Tuning a minibinder against pectate lyase

A tryptophan, set in a helix beside a stretch of loop, is the most distinctive residue of this site on pectate lyase, an enzyme that cleaves pectin-derived sugar chains. The binder facing it is a three-helix miniprotein of 69 residues.

Target sequence: MNRKIALRTAVGGSAMALAIFSTAYVAEATTAEPKDTGALAKMSHSAAAKKLSDAGIGIRSSGGCSDRNNPTCTSLEQVNSASIDGAITLKGASKCDLTVTGGTETGHASGEFSHWNGYKLDFAMTGCLSSYVKNTFTSIGGNKWQSGSGNIYFDESNHWDVTFHNCGGCLDGGKG

Starting binder sequence: SLEDLSEEEMEEMFFEFKEDLANGKISKAVLEALKEFNKKYPKASDKERKRMDREFLKFVRDDKKKRGQ

Predicted complex (target, then binder):
């Protein structure tokens, strides 16, 4: 042991006094990790349905149910929060009536960005929604339009299949 | 062939199945297959789920043909 131990003790005291209350701003910067809080956060059906209802967005199913294991139901169990935020952004930007007709239930095609994995919502086909998507977003062929946030709007004839890849439409002025 | 189906084509086949299910037009054999499908699906990888989709949709189609629908 040599005389340099005393220097470590003195430095620790002064650094702690300056940084403890300012680190709130540094902590906010360090919480900007790549795990987008909107994209990967999973929601329960009840929490997701409440957010949609509070935003005036309807939910409908052919079976009148929300059981995730029934293809005729519309379930939001394990949906990504970004998908719900995206629906709400779309409602506000489009000013259309929106009804979710498909969520995370079984009976959808599989994939990394699938319904089951919480990335896709189906919306009832309306003239308002179709006009908004086709006039606002970029056609990428195959009956698909891409928003400035990178979301994919697929015209499946009787509904819109929307894939929410990112922050749910937080980019490009919050258009969806 | 079912192995060449796009995600879009499989989604359309699932949509037709869901309509038939809601209207009570599904055999007991398909209902039992659906129960097994739903049981395995949450635990499967994405690759396994794609295989399961194709196998399930083939079974639904073959059953429909067998019943003359």
């Amino acid at each position: 042991m040599n005389r340099k131990i005393a220097l470590r003790t003195a430095v620790g005291g002064s650094a702690m006094a300056l940084a403890i209350f300012s680190t709130a701003y540094v902590a906010e910067a360090t919480t900007a990790e790549p795990k987008d809080t909107g994209a990967l956060a999973k929601m329960s059906h009840s929490a997701a349905a409440k957010k949609l209802s509070d935003a005036g967005i309807g939910i409908r199913s052919s079976g009148g149910c929300s059981d995730r294991n029934n293809p005729t139901c519309t379930s939001l169990e394990q949906v990504n929060s970004a998908s719900i935020d995206g629906a709400i952004t779309l409602k506000g930007a489009s000013k259309c009536d929106l009804t979710v007709t498909g969520g995370t239930e079984t009976g959808h095609a599989s994939g990394e960005f699938s319904h089951w994995n919480g990335y896709k919502l189906d919306f009832a086909m309306t003239g308002c929604l179709s006009s908004y998507v086709k006039n606002t977003f970029t056609s990428i062929g195959g009956n698909k339009w891409q928003s400035g946030s990178g979301n994919i709007y697929f015209d499946e004839s009787n509904h819109w299949d929307v894939t929410f890849h990112n922050c749910g439409g937080c980019l490009d002025g919050g258009k969806g | 062939s079912l192995e060449d189906l796009s995600e879009e084509e499989m989604e359309e086949m699932f949509f037709e199945f869901k309509e038939d299910l809601a209207n009570g037009k599904i055999s007991k054999a398909v209902l039992e297959a659906l129960k097994e499908f739903n049981k395995k699906y949450p635990k499967a990888s994405d690759k396994e789920r794609k295989r399961m989709d194709r196998e399930f949709l083939k079974f639904v189609r073959d059953d429909k043909k067998k019943r003359g629908q």

All the structures and binding outcomes here come from computation, and none is a measurement.

The tryptophan is the target's Trp116, and the neighboring loop includes Thr106, Gly107, His108, Ala109 and Ser110. The site also takes in target loops bearing Ser62, Asn69, Pro71 and Thr72, and strands bearing Lys120, Lys144, Phe154 and His159. Each step mutates the binder and is judged against the parent sequence, meaning the best design up to that point.

1. Q: What happens with Glu11Tyr, in the binder's first helix?

A: The mutation is computed to be strongly unfavorable, and the parent sequence stays. Glu11 lies against the target's His108 and hydrogen-bonds to it and to the backbone of Ala109, despite sitting near the acidic target residues Asp122, Glu156 and Asp161. Tyrosine instead touches the target's Glu156 and hydrogen-bonds to His159. The binder also loses its Glu8 salt bridge and its Tyr41 hydrogen bond. Glutamate's bonds to the loop appear to be worth more than relief from the nearby negative charge.

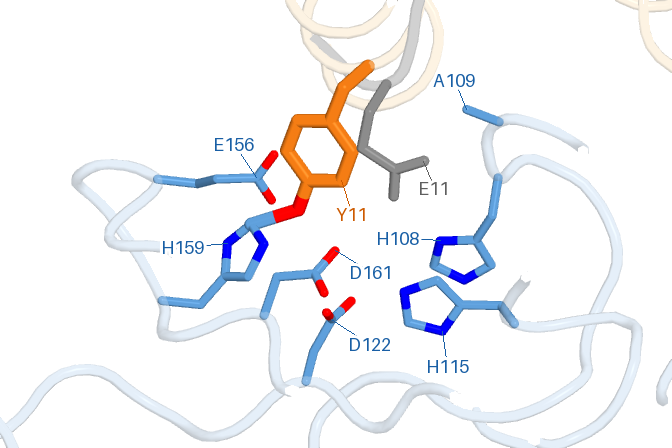
Glu11Tyr near target His108, Ala109, Glu156 and His159, with the old side chain gray, the new one orange and the target's residues blue. Here and below, any dashes link polar atoms that lie close in one sampled model; the description keeps to bonds found in a majority of the models.

2. Q: How does Tyr41Met, in the second helix, fare?

A: It is computed to be strongly unfavorable and is dropped. Tyr41 rests against the target's Trp116 while hydrogen-bonding to Ser110. Methionine has neither a ring nor a hydroxyl, so it plausibly cannot fill this double role. The variant's placement on the target is too uncertain for its contacts to be read.

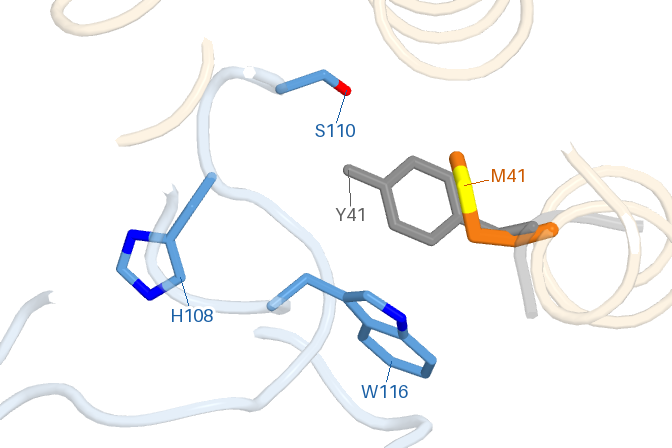
Tyr41Met, with the variant laid onto the earlier design's pose, beside target His108, Ser110 and Trp116.

3. Q: What does Asn38Val, also in the second helix, do?

A: This mutation is computed to be favorable and enters the parent sequence. Asn38 touches the target's Asn69 and Thr106, hydrogen-bonding to the backbone of the former and to the latter. Valine keeps only the contact with Asn69, while binder Lys18 gains a hydrogen bond to target His108. A polar group must shed water to bind, so asparagine's bonds may bring little net gain over a small nonpolar side chain.

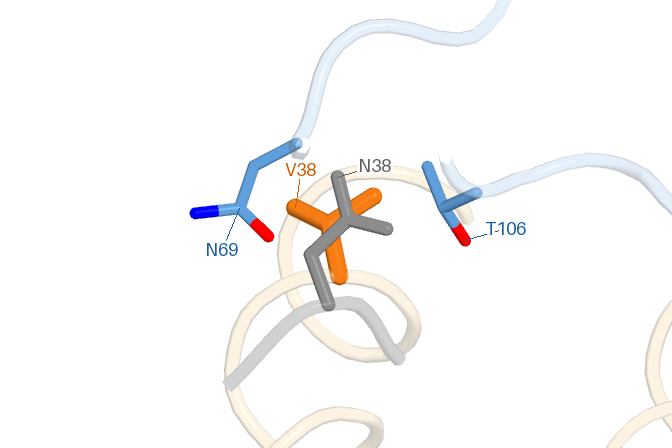
Asn38Val beside target Asn69 and Thr106.

4. Q: What follows from Lys50Val, in the third helix?

A: The change is computed to be favorable, so the parent sequence now carries Asn38Val/Lys50Val. Both lysine and valine lie against the target's Ser110, and the local contacts do not explain the gain. Elsewhere, binder Glu7 forms a salt bridge with target Lys120, which may reflect a subtly better seating of the binder.

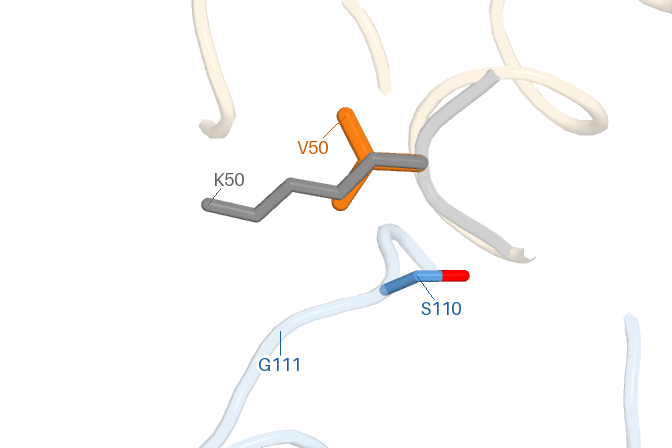
Lys50Val next to target Ser110 and Gly111.

5. Q: What is the effect of Glu11Trp, back in the first helix?

A: Tryptophan here is computed to be strongly unfavorable, and Glu11 is kept. No reliable binding arrangement emerges for the variant. As with tyrosine, a bulky ring replaces the carboxylate that bonds to the target's His108 and Ala109, and the likely lesson is that this polar spot suits a smaller hydrogen-bond acceptor.

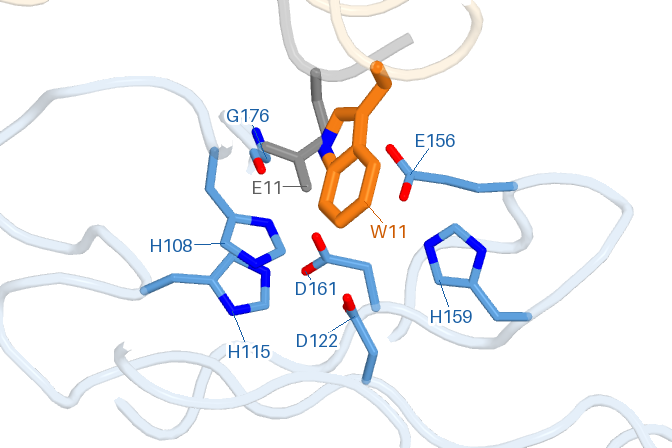
Glu11Trp among target His108, Asp122, Glu156, His159 and Asp161.

6. Q: How does Glu7Lys/Val50Gln, spanning the first and third helices, turn out?

A: The pair is computed to be strongly unfavorable and is discarded. Lys7 cannot keep glutamate's salt bridge to the target's Lys120 and only grazes Ala109 and Ser110. Gln50 trades valine's packing against target Ser110 for a hydrogen bond involving the backbone. The binder also loses the bond from Glu11 to target His108 and the bridge from Glu8 to target Lys144. Charge reversal near a lysine is a natural suspect, but neither mutation is tested alone.

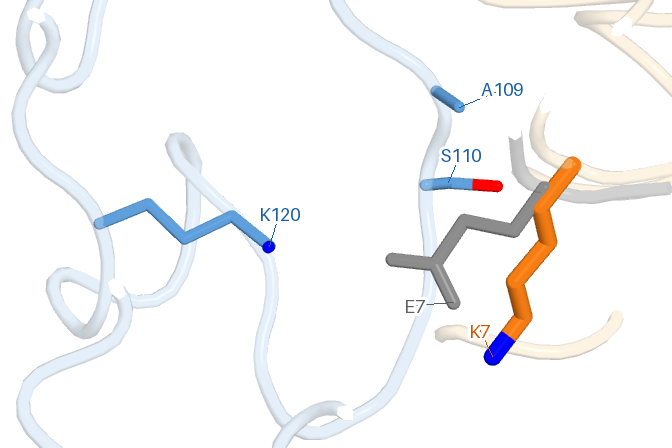
Glu7Lys with target Ala109, Ser110 and Lys120.

7. Q: What comes of Pro42Phe, in the second helix?

A: It is computed to be unfavorable, leaving the parent sequence unchanged. Pro42 sits against the target's Trp116. Phenylalanine keeps that contact and reaches target Asn69 as well, so lost contacts cannot account for the result. Proline's compact ring, or its restraint on the backbone, may matter more than added surface.

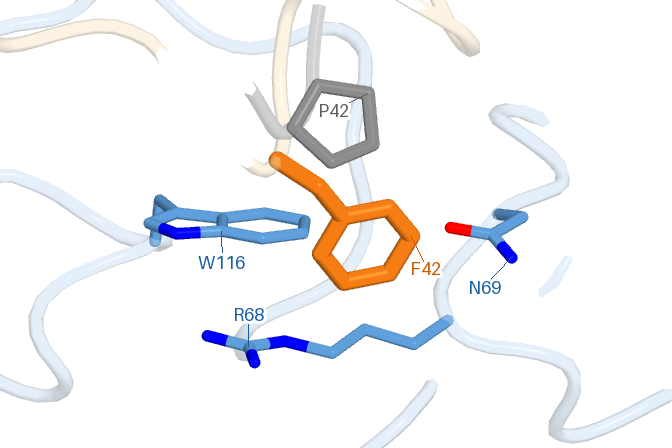
Pro42Phe near target Arg68, Asn69 and Trp116.

8. Q: What happens with Glu8Asp, in the first helix?

A: The mutation is computed to be roughly neutral and is not adopted. Glu8 touches the target's Phe154 and forms a salt bridge with Lys144. The shorter aspartate still meets Phe154 but loses the bridge, which suggests that this ion pair is dispensable when the rest of the interface holds.

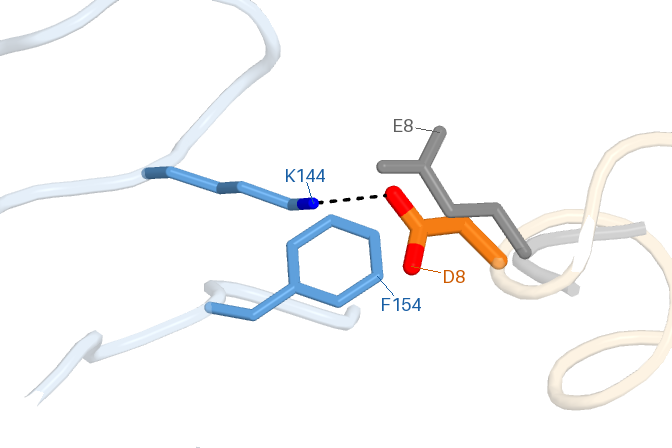
Glu8Asp beside target Lys144 and Phe154.

9. Q: How does the binder respond to Leu34Met/Tyr41Leu, both in the second helix?

A: Together they are computed to be strongly unfavorable, and neither is kept. Methionine at 34 touches the target's Pro71 just as leucine does. Leu41 still meets target Trp116 but cannot hydrogen-bond to Ser110. The effects are not separated here, yet the result agrees with step 2 in suggesting that a plain hydrophobic side chain does not replace Tyr41.

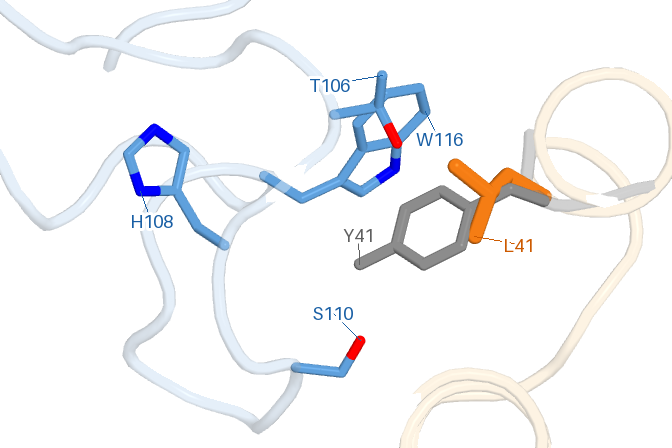
Tyr41Leu with target Thr106, His108, Ser110 and Trp116.

10. Q: What does Phe37His, in the second helix, bring?

A: This substitution is computed to be strongly unfavorable, so phenylalanine stays. Either ring only brushes the target's Thr106, which explains little. Farther off, binder Glu11 loses its hydrogen bond to target His108, although Val38 gains contact with target Thr106. One possibility is that position 37 supports the binder's own fold, a job the smaller, more polar histidine would do less well.

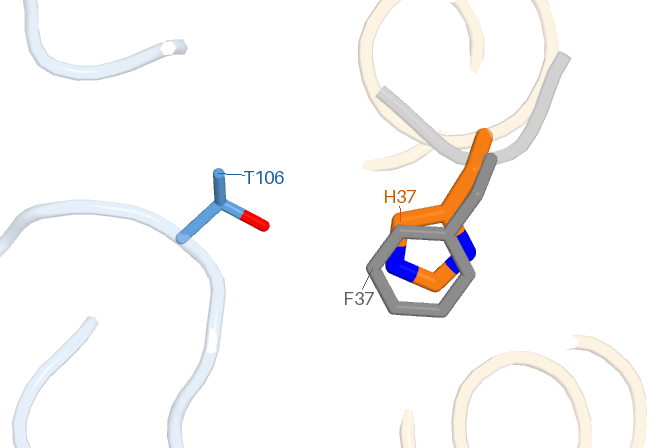
Phe37His next to target Thr106.

11. Q: And what of Phe37Tyr at the same position?

A: Tyrosine is computed to be about neutral, and the parent sequence is retained. It makes glancing contact with the target's Thr106 and now Ser110 too. Taken with the histidine result, this suggests that keeping the six-membered aromatic ring matters, while an added hydroxyl is tolerated.

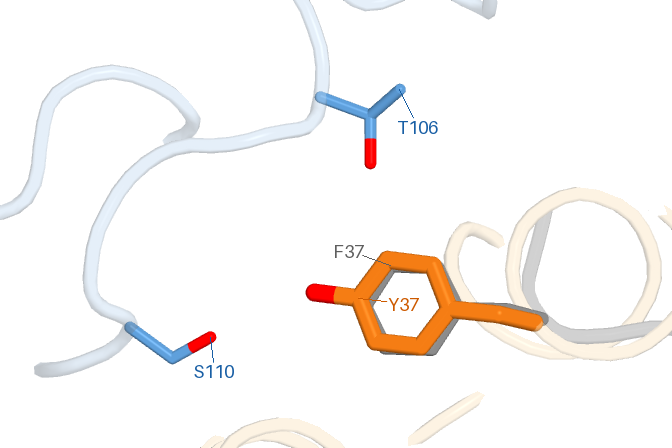
Phe37Tyr near target Thr106 and Ser110.

12. Q: How does Phe14Leu/Arg49Lys, in the first and third helices, fare?

A: The combination is computed to be unfavorable and is set aside. Phe14 covers the target's Gly107, His108 and Ala109, whereas leucine misses Ala109. Lys49 keeps arginine's contact with target Trp116 but lacks its backbone hydrogen bond to Ser110. The binder shifts, with its Lys18 leaving target Pro71 and Gly107 and its Phe17 meeting target Thr72. A flat ring may cover this loop better, though either mutation could be responsible.

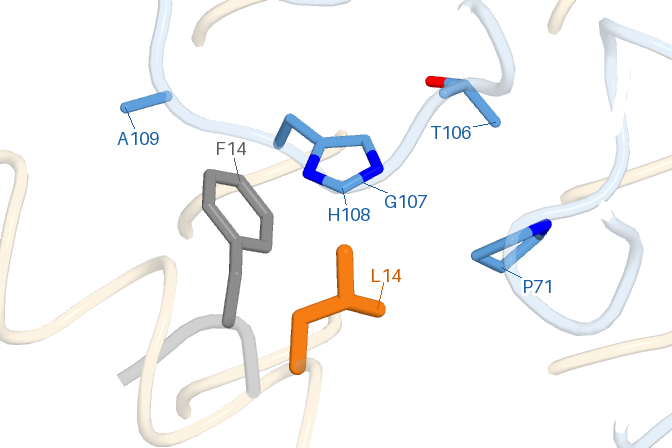
Phe14Leu over target Gly107, His108 and Ala109.

13. Q: What happens with Glu8Asp/Phe14Leu, both in the first helix?

A: This pairing is computed to be strongly unfavorable and is not carried forward. Leu14 again misses the target's Ala109, and again the binder moves. Asp8 loses glutamate's contacts with target Lys144 and Phe154 and ends up near the like-charged Glu156, while binder Glu7 parts from target Lys120. Since Glu8Asp alone is neutral, suspicion falls on Phe14Leu, perhaps compounded by the shorter acid.

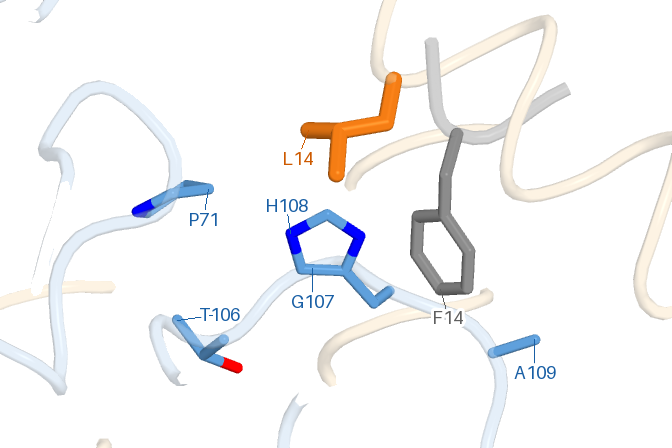
Phe14Leu with target Pro71, Thr106, Gly107, His108 and Ala109.

14. Q: What is the result of Ala22Leu/Phe37Tyr, in the first and second helices?

A: The pair is computed to be favorable, and both mutations join the parent sequence. Ala22 hardly reaches the target's Ser62 and Thr72, but leucine nestles against both. Tyr37 still only skims target Thr106 and Ser110. Binder Lys18 gains contact with target Thr72 while giving up its bond to Gly107, and binder Asp46 meets target Gly111 as Arg49 eases away from Trp116. Because Phe37Tyr alone is neutral, the gain probably comes from leucine filling space that alanine leaves open.

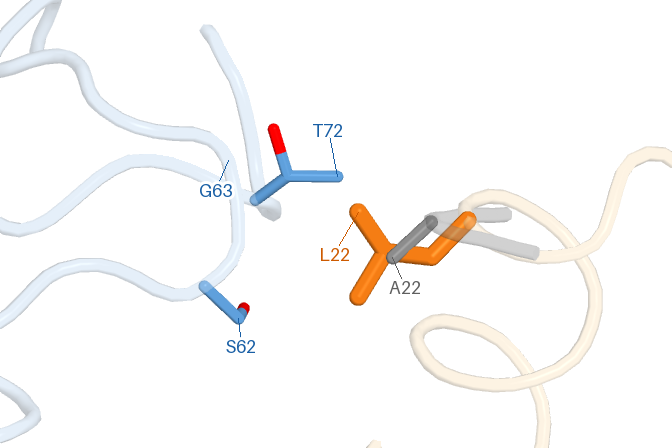
Ala22Leu beside target Ser62, Gly63 and Thr72.

15. Q: How does Glu11Tyr/Arg49Gln, in the first and third helices, turn out?

A: It is computed to be strongly unfavorable, and the parent sequence stands. Tyr11 touches the target's His108 and Glu156 and hydrogen-bonds to Asp122 and His159, in place of glutamate's bonds to His108 and Ala109. Arg49 is only lightly engaged by now, and glutamine makes no lasting target contact. The binder shifts, breaking the salt bridges made by its Glu7 and Glu8. Step 1 suggests that the tyrosine could cause such a loss by itself.

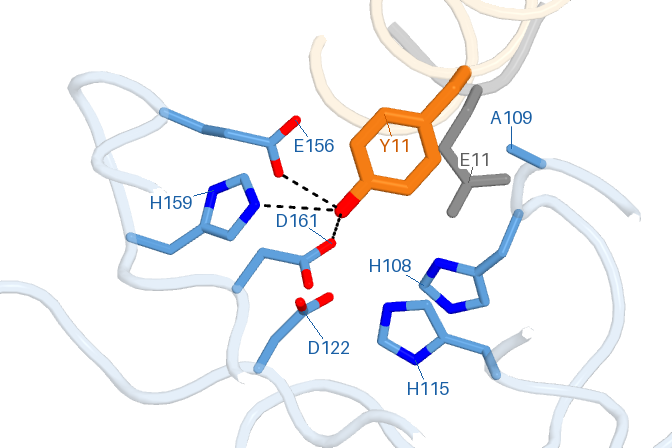
Glu11Tyr, with the old binder laid onto the new pose, among target His108, Ala109, Asp122, Glu156 and His159.

16. Q: What does Leu22Ser/Pro42Met, in the first and second helices, do?

A: These mutations are computed to be unfavorable together, and both are dropped. Serine hydrogen-bonds to the target's Ser62 but gives up leucine's packing against Ser62 and Thr72, and binder Lys18 returns from target Thr72 to Gly107. Met42 touches target Trp116 as proline does. Steps 7 and 14 offer reasons to suspect each change, so the blame cannot be divided.

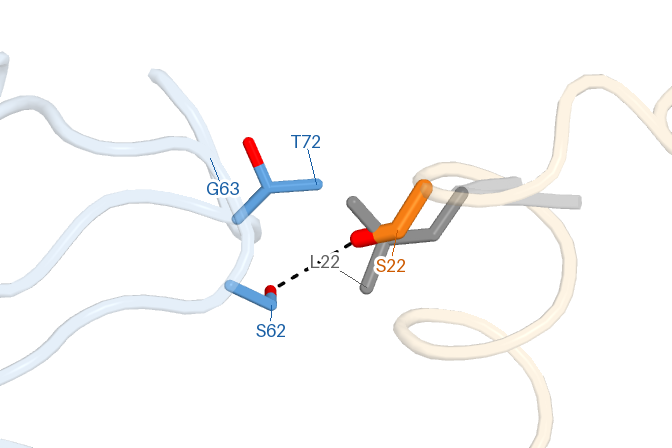
Leu22Ser near target Ser62, Gly63 and Thr72.

17. Q: What follows from Phe15Tyr/Tyr37Gln, in the first and second helices?

A: The double change is computed to be unfavorable and is not kept. In the parent sequence Phe15 leans on the target's His159, while tyrosine instead touches and hydrogen-bonds to Asn158. Gln37 has no persistent contact with the target. Losing the aromatic ring at 37 would fit the earlier results there, but Phe15Tyr may contribute as well.

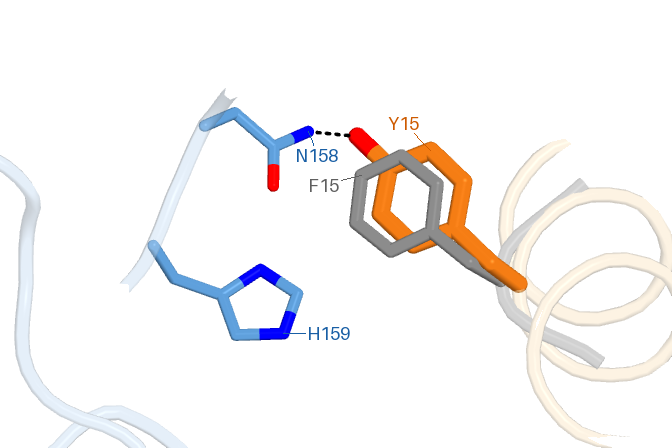
Phe15Tyr with target Asn158 and His159.

18. Q: How does Phe15Leu, in the first helix, fare?

A: It is computed to be essentially neutral, so Phe15 remains. Leucine keeps the contact with the target's His159, although binder Lys18 slips off target Pro71. Nonpolar contact seems sufficient here, with no evident need for a ring.

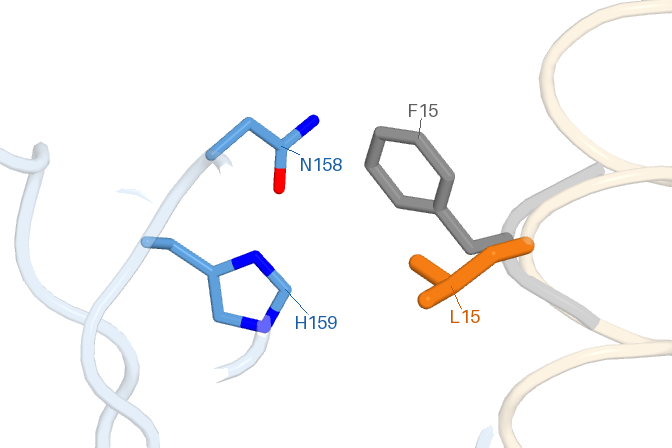
Phe15Leu beside target Asn158 and His159.

The best design overall is the one from step 14. It carries Ala22Leu/Phe37Tyr/Asn38Val/Lys50Val and is computed to be far more favorable than the starting binder, with a confidently predicted interface.

Final binder sequence: SLEDLSEEEMEEMFFEFKEDLLNGKISKAVLEALKEYVKKYPKASDKERVRMDREFLKFVRDDKKKRGQ

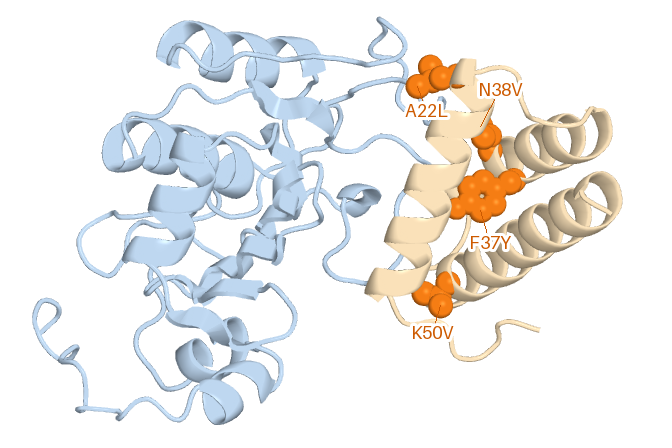
The whole final complex, with the target pale blue, the binder pale orange and the side chains that differ from the start shown as orange spheres.

What does this target want from a binder? The predictions favor a close fit to the target loop from Gly107 to Ser110 and to Trp116. That means glutamate at binder position 11, bonding to target His108 and Ala109, and tyrosine at 41, linking target Ser110 with Trp116. Proline is preferred at 42 and probably phenylalanine at 14. Binder Asp46 and Asp53 hydrogen-bond to target Asn117 and Ser110 respectively, though neither is tested by mutation.

Around that center, the predictions favor nonpolar side chains: leucine at 22 against target Ser62 and Thr72, valine at 38 against Asn69, and valine at 50 against Ser110. Position 37 does best with phenylalanine or tyrosine, and 15 accepts phenylalanine or leucine. Acids at 7 and 8 complement target Lys120 and Lys144, although the bridge from 8 appears expendable.

The changes to avoid, by these predictions, are large aromatics at 11, nonaromatic hydrophobic replacements at 41, histidine at 37 and phenylalanine at 42. Leucine at 14 and charge reversal at 7 are also suspect, on evidence from paired mutations only.